How does an antibody grip a surface where arginines and lysines crowd around small nonpolar patches? Charged groups need partners or water, while nonpolar ones favor cover, and here both lie together on helices and neighboring loops. The target is a Phytophthora reverse transcriptase/retrotransposon-derived protein with an RNase H-like domain, and the sequence may represent just one domain.

Target: MEYLGHDLTPEGIQPTDRTVTAVKEFPTPTDEAAVRRFVALAGYYRKFMPGFGTKLAPLTKMLRKSAEWEWGAAQEEAFLWAKTRLSMKPVLIYPDYNLPFKLTTDASKVGLGAVLSQDQGRGDQPVASVV

Starting antibody Fv: VH: EVKLEESGGGLVQPGGSMKLSCAASGFIFDFAQLDWVRQSPEKGLEWVAEIDFELLDYATNYAESVKGRFTISRDDSRSVVYLQMNNLKPEDTGIYYCTGEQFEYWGQGTTLTVSS VL: DIVLTQSPASLAVSLGQRATISCRASESVTKSKFQKLNWFQQKAGQPPKFLIYAASTLQSGVPARFSGSGSGTDFSLIIHPVEEDDTAVYFCQQSYGDPDTFGGGTKLEIK

Here is the predicted structure of the unmutated complex.
């Protein structure tokens, strides 16, 4: 079942197959422009990817003007980590209606109006997004 | 559709201050580099300032002609980039464009005139 | 600063013919294997529009009659066949050096 760009499952709410597929099928970047596109796309899903900043550092450092192009093991590992992480379950958690919710409205750039989060003991985790 | 909408331009006297704003939508703002570029008949297109995104430490850089006078900043929650301009000079006159993603996206521009 | 010198400053070309615009950089703009040289189109009253990056790669949505070539310090933008809609000023821009710089522009008119 798809709801607000997410699938409802017994394990939680996840990004839809359509939105996750763009990251999973992204070809290995061959230039800085492709790296920028990948980082932006994967970064949209950063709430589903614990440690995003640290894990993608080999790619984001290439976006600095002084950086030389290099696609080696570190870059390949970061790229594959991002693609693999979005295939893991669960990505969204079921809401606990006895606990407070936090509304985050910084997702409007890609057609999501807001992200609803909740701290169930492990810090804020997304429970839904609103278009 | 990507949109960049600048505002805040106008007429100001030399030595004055002005703050430009640029509201952005249609692209992933939080992971984009944002720039200000200005255009005048005398100097053509001239890069002014840049600001990177959070994972690149919001790093900023400025054209030498504006260093110490201009400050670029961003508010990711509102998808807005700003240019605070102090101690304005006549040579700062021009159309100021907000740009995103290494000049891939451009706003319509807002005109700044620095004149007595 | 890396100076980009465009030639000619203006150009009048008959409909259907070839327009060639040159850009010479004061120093090489090659980083690794990549040419950090871009081309923009600016029509009257509009902001610049991104046409070509990495010297020769067309931006999505740009017609195939635009092409770019060159490496190091010498670059060309070619428009063939030229159409009425191509009346504009064309700029090269480099992103190799700090700061980013633009060429002075080349005005294209259709005879």
């Amino acid at each position: 079942m798809e709801y607000l760009g997410h699938d409802l499952t017994p394990e939680g709410i996840q990004p839809t197959d359509r939105t996750v597929t763009a990251v999973k099928e992204f070809p290995t970047p061959t230039d800085e422009a492709a790296v920028r596109r990948f980082v932006a796309l994967a970064g949209y899903y950063r709430k589903f990817m614990p440690g995003f900043g640290t894990k993608l550092a080999p790619l984001t450092k290439m976006l600095r003007k002084s950086a030389e192009w290099e696609w080696g093991a570190a870059q390949e590992e970061a790229f594959l980590w991002a693609k693999t992480r979005l295939s893991m379950k669960p990505v969204l958690i079921y809401p606990d209606y006895n606990l407070p919710f936090k509304l985050t409205t910084d997702a409007s750039k890609v057609g999501l109006g807001a992200v609803l989060s909740q701290d169930q003991g492990r810090g804020d985790q997304p429970v839904a997004s609103v278009v | 559709e990507v949109k960049l909408e600048e505002s805040g331009g106008g007429l100001v006297q030399p030595g004055g201050s002005m703050k430009l704003s640029c509201a952005a939508s249609g692209f992933i703002f939080d992971f984009a580099q944002l720039d200000w570029v200005r255009q005048s008949p005398e100097k053509g297109l001239e890069w002014v300032a840049e600001i990177d995104f959070e994972l690149l430490d919001y790093a900023t850089n400025y054209a030498e002609s504006v260093k110490g006078r201009f400050t670029i900043s961003r508010d990711d929650s509102r998808s807005v980039v700003y240019l605070q301009m102090n101690n304005l000079k006549p040579e700062d006159t021009g159309i100021y464009y907000c740009t995103g993603e290494q000049f891939e996206y451009w706003g319509q521009g807002t005109t700044l005139t620095v004149s007595s | 600063d890396i100076v980009l010198t465009q030639s000619p400053a203006s150009l009048a070309v008959s409909l259907g013919q070839r327009a060639t615009i040159s850009c010479r950089a004061s120093e090489s703009v090659t980083k690794s294997k990549f040419q950090k040289l871009n081309w923009f189109q600016q029509k009257a009253g509009q902001p610049p529009k991104f046409l070509i990056y990495a010297a020769s790669t067309l931006q999505s949505g740009v017609p195939a009659r635009f092409s770019g070539s060159g490496s190091g310090t010498d670059f060309s933008l070619i428009i063939h066949p030229v159409e009425e809609d191509d009346t504009a000023v064309y700029f090269c821009q480099q992103s190799y050096g700090d700061p980013d710089t633009f060429g002075g522009g080349t005005k294209l008119e259709i005879k």

Every structure and outcome here is computed, and none is measured. Heavy-chain residues are marked H:, light-chain residues L:, and target residues have no prefix. Numbering runs sequentially along each chain. Each design is made from the reference, the best so far, and replaces it only if predicted to be better.

## Design 1: L:Asp98

Problem: L:Asp98, in CDR-L3, only grazes the target's Lys65. Is this binder improved by L:Asp98→Tyr?

Solution: It appears so in the prediction, and this becomes the reference. The tyrosine rests against Lys65, probably offering its long carbon chain more surface while L:Asp100 supplies the countercharge. L:Ser32 gains a hydrogen bond to the Trp69 backbone and L:Ser95 a backbone bond to Lys65, though L:Lys31 loses its bond to Ala67.

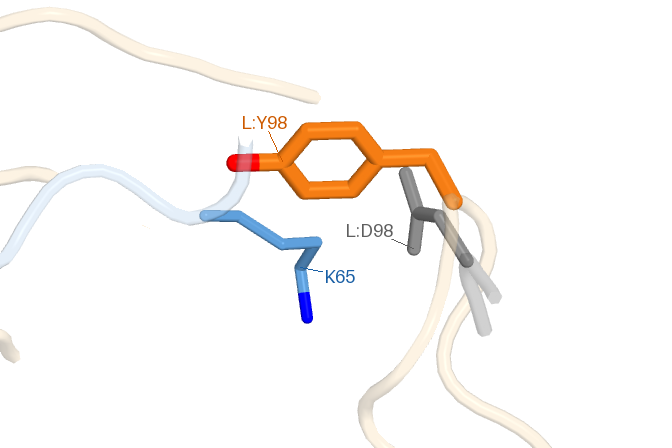
L:Asp98→Tyr beside Lys65, with the old side chain gray, the new one orange and target residues blue. In every panel, a dashed line is a polar contact in that particular model; a bond that most other predictions lack is treated as absent in the text.

## Design 2: H:Asp30 and H:Asp57

Problem: H:Asp30 in CDR-H1 forms a salt bridge with Arg46, as H:Asp57 in CDR-H2 does with Arg64. Does H:Asp30→Glu/H:Asp57→Trp make a better or a worse binder?

Solution: A far worse one, as predicted. The model cannot place this binder reliably, so its contacts are unknown. Replacing Arg64's acidic partner with a bulky ring is a plausible cause, but neither swap is tested alone.

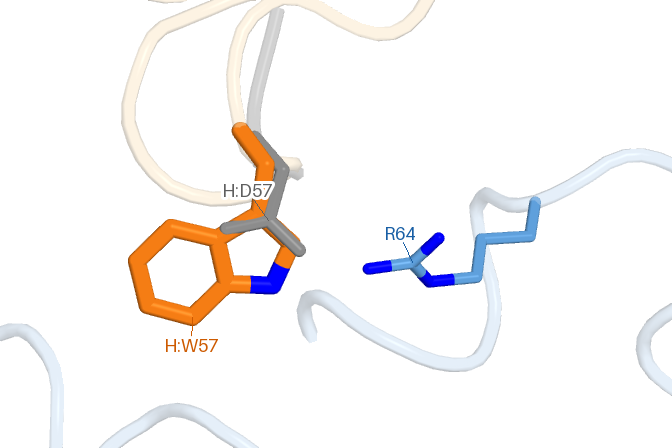
H:Asp57→Trp near Arg64, with the variant laid onto the earlier design's pose.

## Design 3: H:Gln102

Problem: H:Gln102, in CDR-H3, lies against the helical residue Arg36. Is binding better after H:Gln102→Gly, or not?

Solution: It is predicted to be worse. Glycine keeps no steady contact, and H:Leu56 loses touch with Leu63. Removing the side chain likely uncovers Arg36 and may loosen the loop.

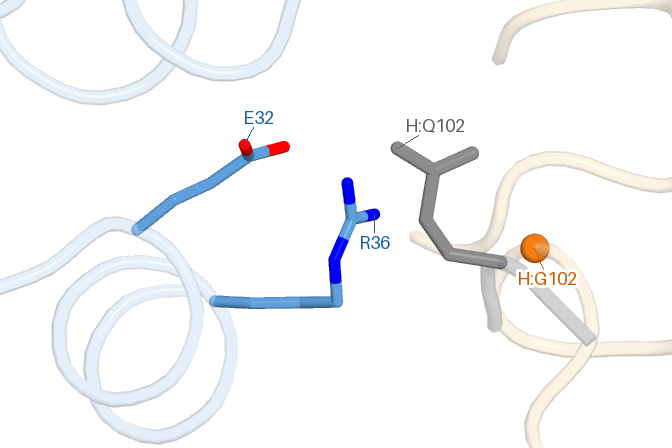
H:Gln102→Gly with Glu32 and Arg36.

## Design 4: H:Gln102

Problem: The reference retains glutamine against Arg36. Is this binder improved by H:Gln102→Leu?

Solution: It appears not; predicted binding worsens. Leucine still lies against Arg36, so contact alone seems insufficient. Together with the glycine result, this suggests that the charged surroundings favor a side chain with both reach and a polar tip.

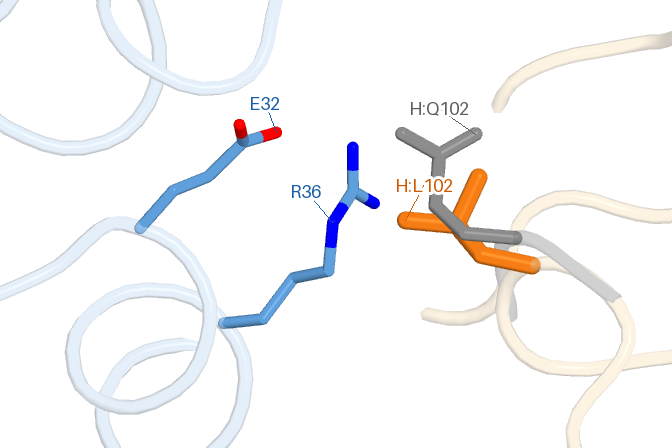
H:Gln102→Leu with Glu32 and Arg36.

## Design 5: L:Ser32

Problem: L:Ser32, in CDR-L1, hydrogen-bonds to Glu68 and to the backbone of Trp69, which it also nestles against. Would L:Ser32→Lys give a better or a worse binder?

Solution: A worse binder, by prediction. Only the Trp69 backbone bond survives at this position, and L:Ser95 loses its bond to Lys65. Lysine forms no salt bridge with Glu68; a short hydroxyl probably fits this loop more closely.

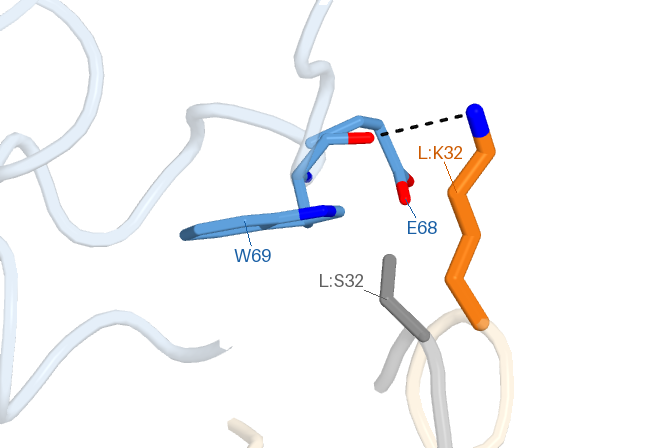
L:Ser32→Lys with Glu68 and Trp69.

## Design 6: H:Ile28 and H:Glu101

Problem: H:Ile28 in CDR-H1 touches Ala40 and Tyr44, while H:Glu101 in CDR-H3 forms a salt bridge with Arg36. Is binding better after H:Ile28→Asn/H:Glu101→Phe, or not?

Solution: Better, yes, in the prediction, and both swaps enter the reference. The asparagine stays against Tyr44, bonds to it through its own backbone, and hydrogen-bonds to the backbone of Ala40. The phenylalanine covers Arg36 and Ala40. New hydrogen bonds and ring contact may together outweigh the lost salt bridge, but the credit cannot be divided.

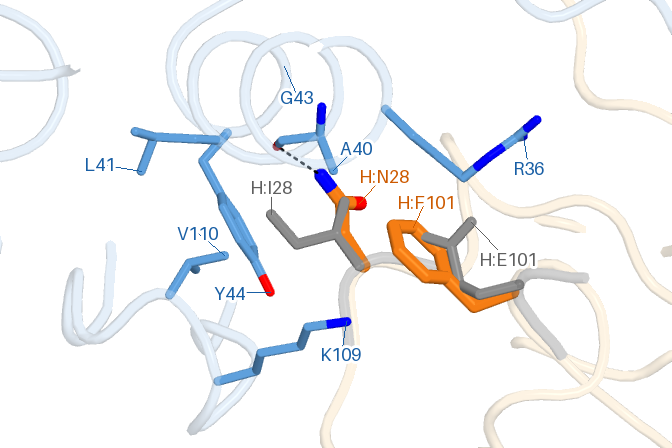
H:Ile28→Asn/H:Glu101→Phe among target residues including Arg36, Ala40 and Tyr44.

## Design 7: L:Lys31

Problem: L:Lys31, in CDR-L1, hydrogen-bonds to the backbone of Lys65. Is this binder improved by L:Lys31→Leu?

Solution: It appears not; computed binding worsens. Leucine merely skims the loop from Lys65 to Glu68, and L:Ser32 loses its bond to Glu68. The exposed backbone likely needs a hydrogen-bond donor, which leucine's side chain lacks.

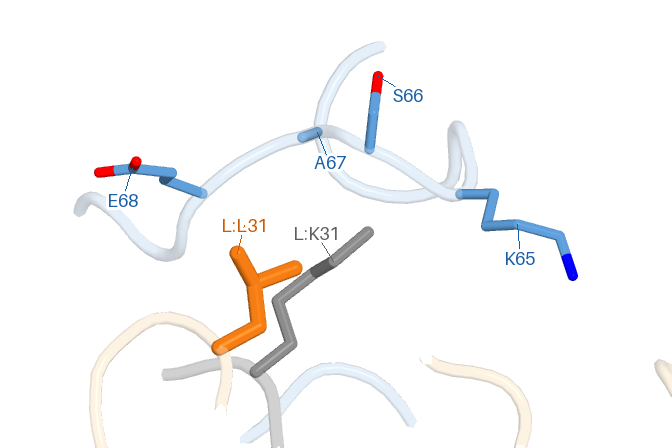
L:Lys31→Leu beside Lys65, Ser66, Ala67 and Glu68.

## Design 8: H:Asp52

Problem: H:Asp52, in CDR-H2, has no lasting target contact. Does H:Asp52→Glu turn this into a better or a worse binder?

Solution: Neither; predicted binding stays comparable, and the swap is dropped. The longer acid reaches Arg36 for a salt bridge, H:Gln102 hydrogen-bonds to that arginine, and H:Leu55 meets Thr60. These gains leave the tie unexplained, though stripping water from the charges may offset them.

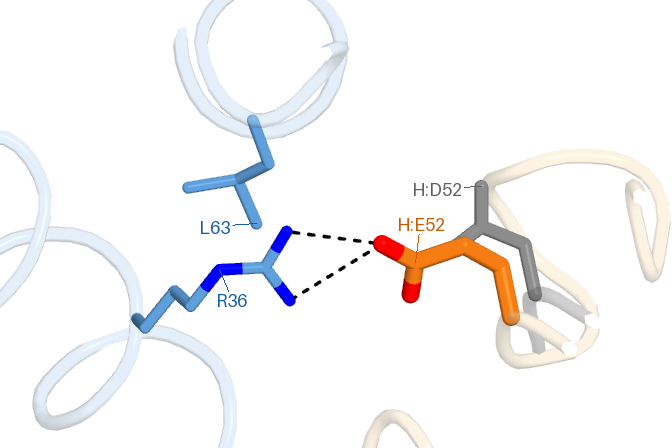
H:Asp52→Glu with Arg36 and Leu63.

## Design 9: H:Phe27 and H:Phe101

Problem: H:Phe27 in CDR-H1 brushes Tyr44, and H:Phe101 covers Arg36 and Ala40. Is binding better after H:Phe27→Leu/H:Phe101→Arg, or not?

Solution: It is predicted to be far worse. The leucine only grazes Lys109 and the arginine Arg37. H:Gln102 gains a bond to Arg36, but H:Phe31 loses Val39 and H:Leu56 loses Leu63. Positive charge near Arg36 and Arg37 may be repelled, although the smaller residue at H:27 could also disturb its loop.

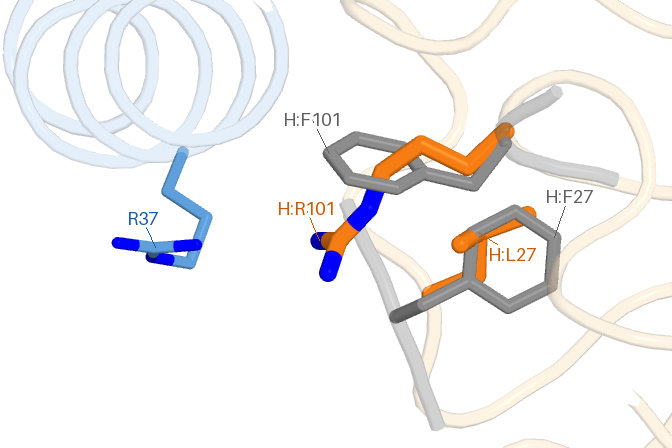
H:Phe27→Leu/H:Phe101→Arg with Arg37, the old binder laid onto the new pose.

## Design 10: L:Lys31 and L:Ser95

Problem: L:Lys31 bonds to the backbone of Lys65, while L:Ser95 in CDR-L3 bonds to Lys65 through its own backbone. Is this binder improved by L:Lys31→Leu/L:Ser95→Tyr?

Solution: It appears not; predicted binding falls sharply. Leucine leans on Glu68, and tyrosine just brushes Glu32 and Lys65. Both original bonds vanish, as does the one from L:Ser32 to Glu68, though H:Gln102 gains one to Arg36. The target loop probably loses too much polar anchoring.

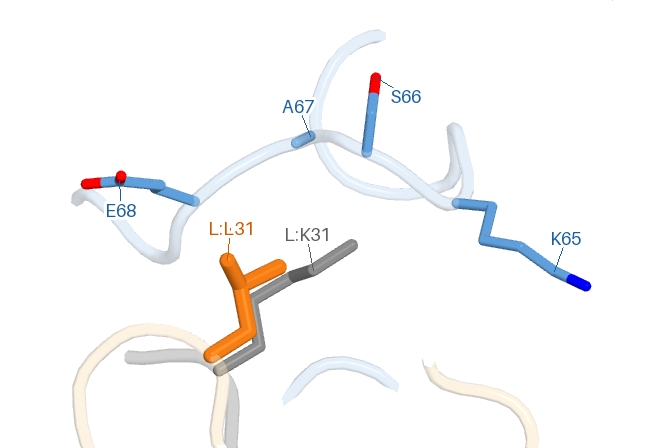
L:Lys31→Leu beside the loop from Lys65 to Glu68.

## Design 11: L:Ser95

Problem: The reference still has the backbone bond from L:Ser95 to Lys65. Does L:Ser95→Tyr alone make a better or a worse binder?

Solution: Neither; the prediction is about level, so serine stays. Tyrosine only skims Lys65, but H:Phe101 now touches Arg37 and H:Glu104 forms a salt bridge with it, perhaps compensating. The swap seems tolerable while L:Lys31 remains.

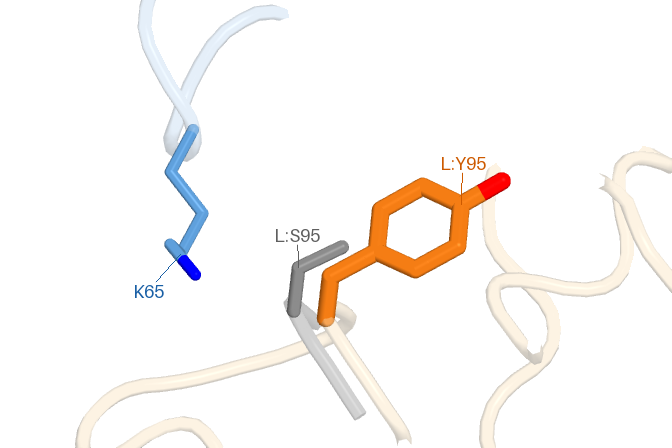
L:Ser95→Tyr beside Lys65.

## Design 12: L:Lys31 and L:Phe34

Problem: L:Lys31 holds the Lys65 backbone, and L:Phe34, also in CDR-L1, sits against Asp31 and Trp69. Is binding better after L:Lys31→Leu/L:Phe34→Trp, or not?

Solution: It is computed to be much worse. Leucine contacts Ala67 and Glu68, while tryptophan keeps the old partners and adds Glu32. H:Gln102 bonds to Arg36 and L:Tyr53 to Arg37, but L:Ser32 loses its bond to Glu68 and L:Ser95 its bond to Lys65. Weakened loop anchoring is again plausible; tryptophan's own effect is unresolved.

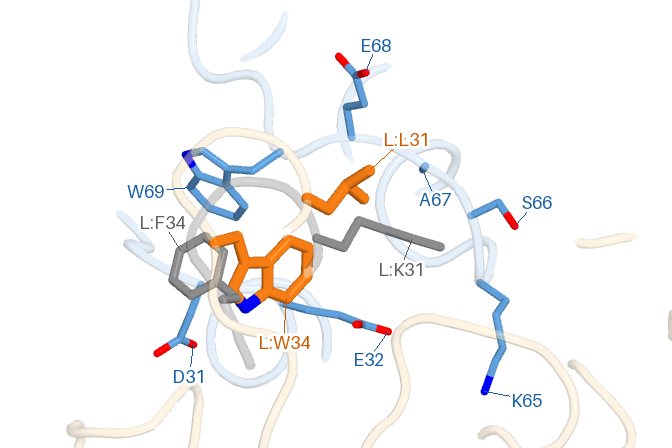
L:Lys31→Leu/L:Phe34→Trp with Asp31, Glu32 and the stretch from Lys65 to Trp69.

## Design 13: H:Phe31

Problem: H:Phe31, in CDR-H1, fits against Val39, Ala40, Gly43 and Phe52. Is this binder improved by H:Phe31→Tyr?

Solution: It appears not; modelled binding worsens. Tyrosine touches the same residues, so the contacts do not explain the decline. Its hydroxyl may be poorly accommodated in this nonpolar patch.

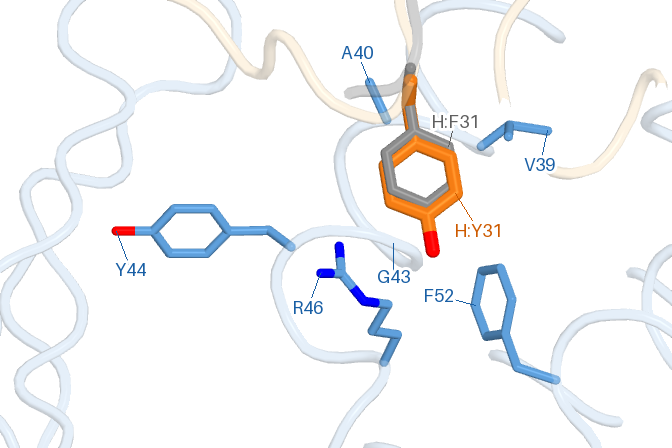
H:Phe31→Tyr among target residues including Val39, Ala40, Gly43 and Phe52.

## Design 14: H:Gln33

Problem: H:Gln33, in CDR-H1, makes no consistent target contact. Would H:Gln33→Asn give a better or a worse binder?

Solution: A better binder, by prediction, and the new reference. Asparagine only brushes Arg36, and H:Phe31 loses Val39, but Arg37 gains contact with H:Phe101, a salt bridge with H:Glu104 and a hydrogen bond with L:Gln59. The shorter amide may let neighboring loops settle. Similar Arg37 contacts bring no net gain in design 11, so they may not be the whole explanation.

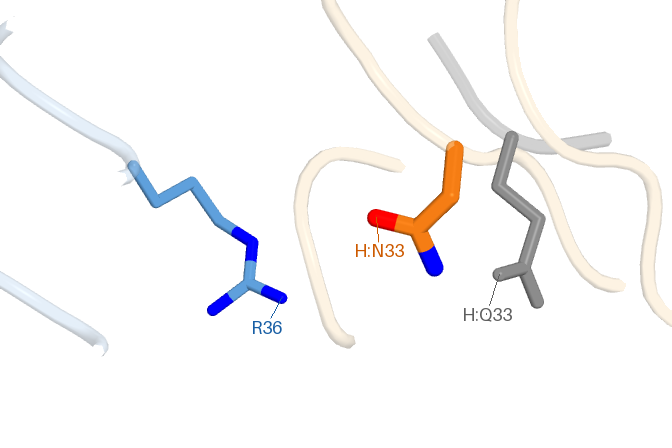
H:Gln33→Asn near Arg36.

## Design 15: L:Lys31

Problem: In the updated reference, L:Lys31 still bonds to the Lys65 backbone. Is binding better after L:Lys31→Leu here, or not?

Solution: It is predicted to be far worse. Leucine rests on Ser66 and Glu68, while its position's hydrogen bond and that of L:Ser95 to Lys65 disappear. Nonpolar contact again seems a poor substitute for polar anchoring.

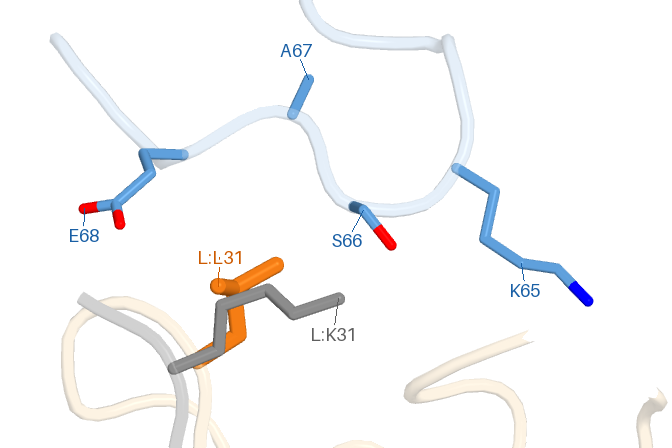
L:Lys31→Leu with Lys65, Ser66, Ala67 and Glu68.

## Design 16: H:Asp30 and H:Leu56

Problem: H:Asp30 now has no stable target contact, while H:Leu56 in CDR-H2 lies across Thr60, Leu63 and Arg64. Is this binder improved by H:Asp30→Tyr/H:Leu56→Gln?

Solution: It appears not; predicted binding drops steeply. Tyrosine meets Arg46, and glutamine hydrogen-bonds to Arg64 and the Thr60 backbone. H:Phe31 regains Val39 and L:Phe34 reaches Thr30, but H:Phe101 leaves Arg37, and the salt bridges from H:Glu54 to Arg46 and H:Asp57 to Arg64 break. Lost charge pairing and nonpolar cover probably outweigh the gains; either swap could be responsible.

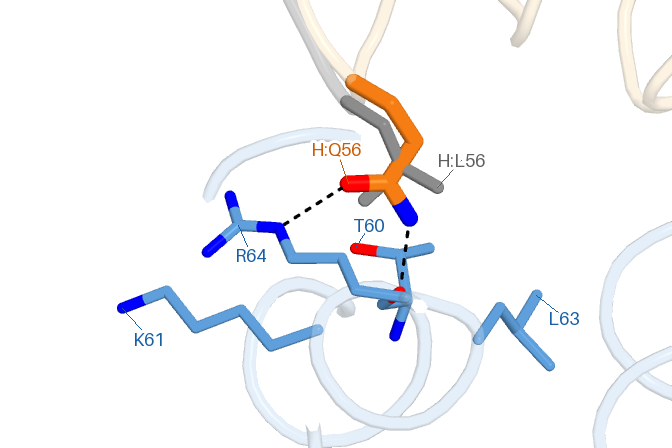
H:Leu56→Gln with Thr60, Lys61, Leu63 and Arg64.

## Design 17: H:Gln102 and L:Lys31

Problem: H:Gln102 lies against Arg36, and L:Lys31 bonds to the Lys65 backbone. Does H:Gln102→Gly/L:Lys31→Leu make a better or a worse binder?

Solution: A far worse one, as computed. Glycine makes no steady contact, and leucine sits against Ser66 and Glu68. H:Phe101 and H:Glu104 lose Arg37, and L:Ser32 loses its bond to Glu68. Each swap is unfavorable alone, and together they likely loosen the hold on both helix and loop.

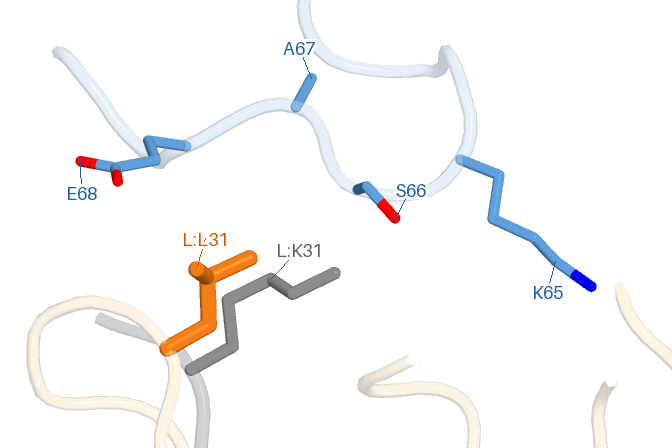
L:Lys31→Leu next to the loop from Lys65 to Glu68.

## What the target wants

The best overall is design 14, carrying L:Asp98→Tyr/H:Ile28→Asn/H:Glu101→Phe/H:Gln33→Asn. It is predicted to bind far better than the start, with a confidently modelled interface.

Final antibody Fv: VH: EVKLEESGGGLVQPGGSMKLSCAASGFNFDFANLDWVRQSPEKGLEWVAEIDFELLDYATNYAESVKGRFTISRDDSRSVVYLQMNNLKPEDTGIYYCTGFQFEYWGQGTTLTVSS VL: DIVLTQSPASLAVSLGQRATISCRASESVTKSKFQKLNWFQQKAGQPPKFLIYAASTLQSGVPARFSGSGSGTDFSLIIHPVEEDDTAVYFCQQSYGYPDTFGGGTKLEIK

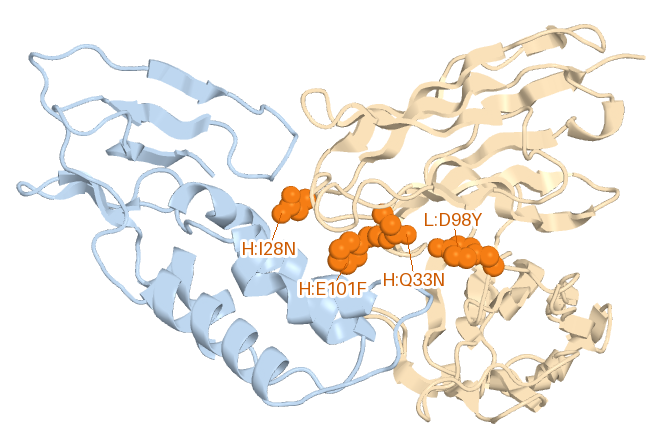
The whole final complex, with the target pale blue, the binder pale orange and side chains that differ from the start as orange spheres.

On the helices, the predictions favor nonpolar cover bordered by polar partners. H:Phe31 sits over Ala40, Gly43 and Phe52, while H:Phe53, H:Leu55 and H:Leu56 cover the surface from Phe52 to Arg64. H:Gln102 suits Arg36, and a short amide is favored at H:33. H:Asn28 and H:Phe101 are supported as a pair, one bonding near Ala40 and Tyr44, the other covering Arg36, Arg37 and Ala40. The acids H:Glu54, H:Asp57 and H:Glu104 meet Arg46, Arg64 and Arg37, respectively.

On the Lys65 to Trp69 loop, the predictions favor hydrogen-bond donors, a long one at L:31 and a small one at L:32, with L:Tyr98 and L:Asp100 giving Lys65 a ring and a countercharge. Nearby, L:Phe34 rests against Trp69 and L:Lys36 pairs with Glu32.

They disfavor leucine at L:31, lysine at L:32, tyrosine at H:31, and glycine or leucine at H:102. Paired swaps also caution, less certainly, against positive charge at H:101 and against giving up H:Leu56 or H:Asp57. An added salt bridge or a larger ring does not by itself ensure better predicted binding, particularly when existing hydrogen bonds are lost.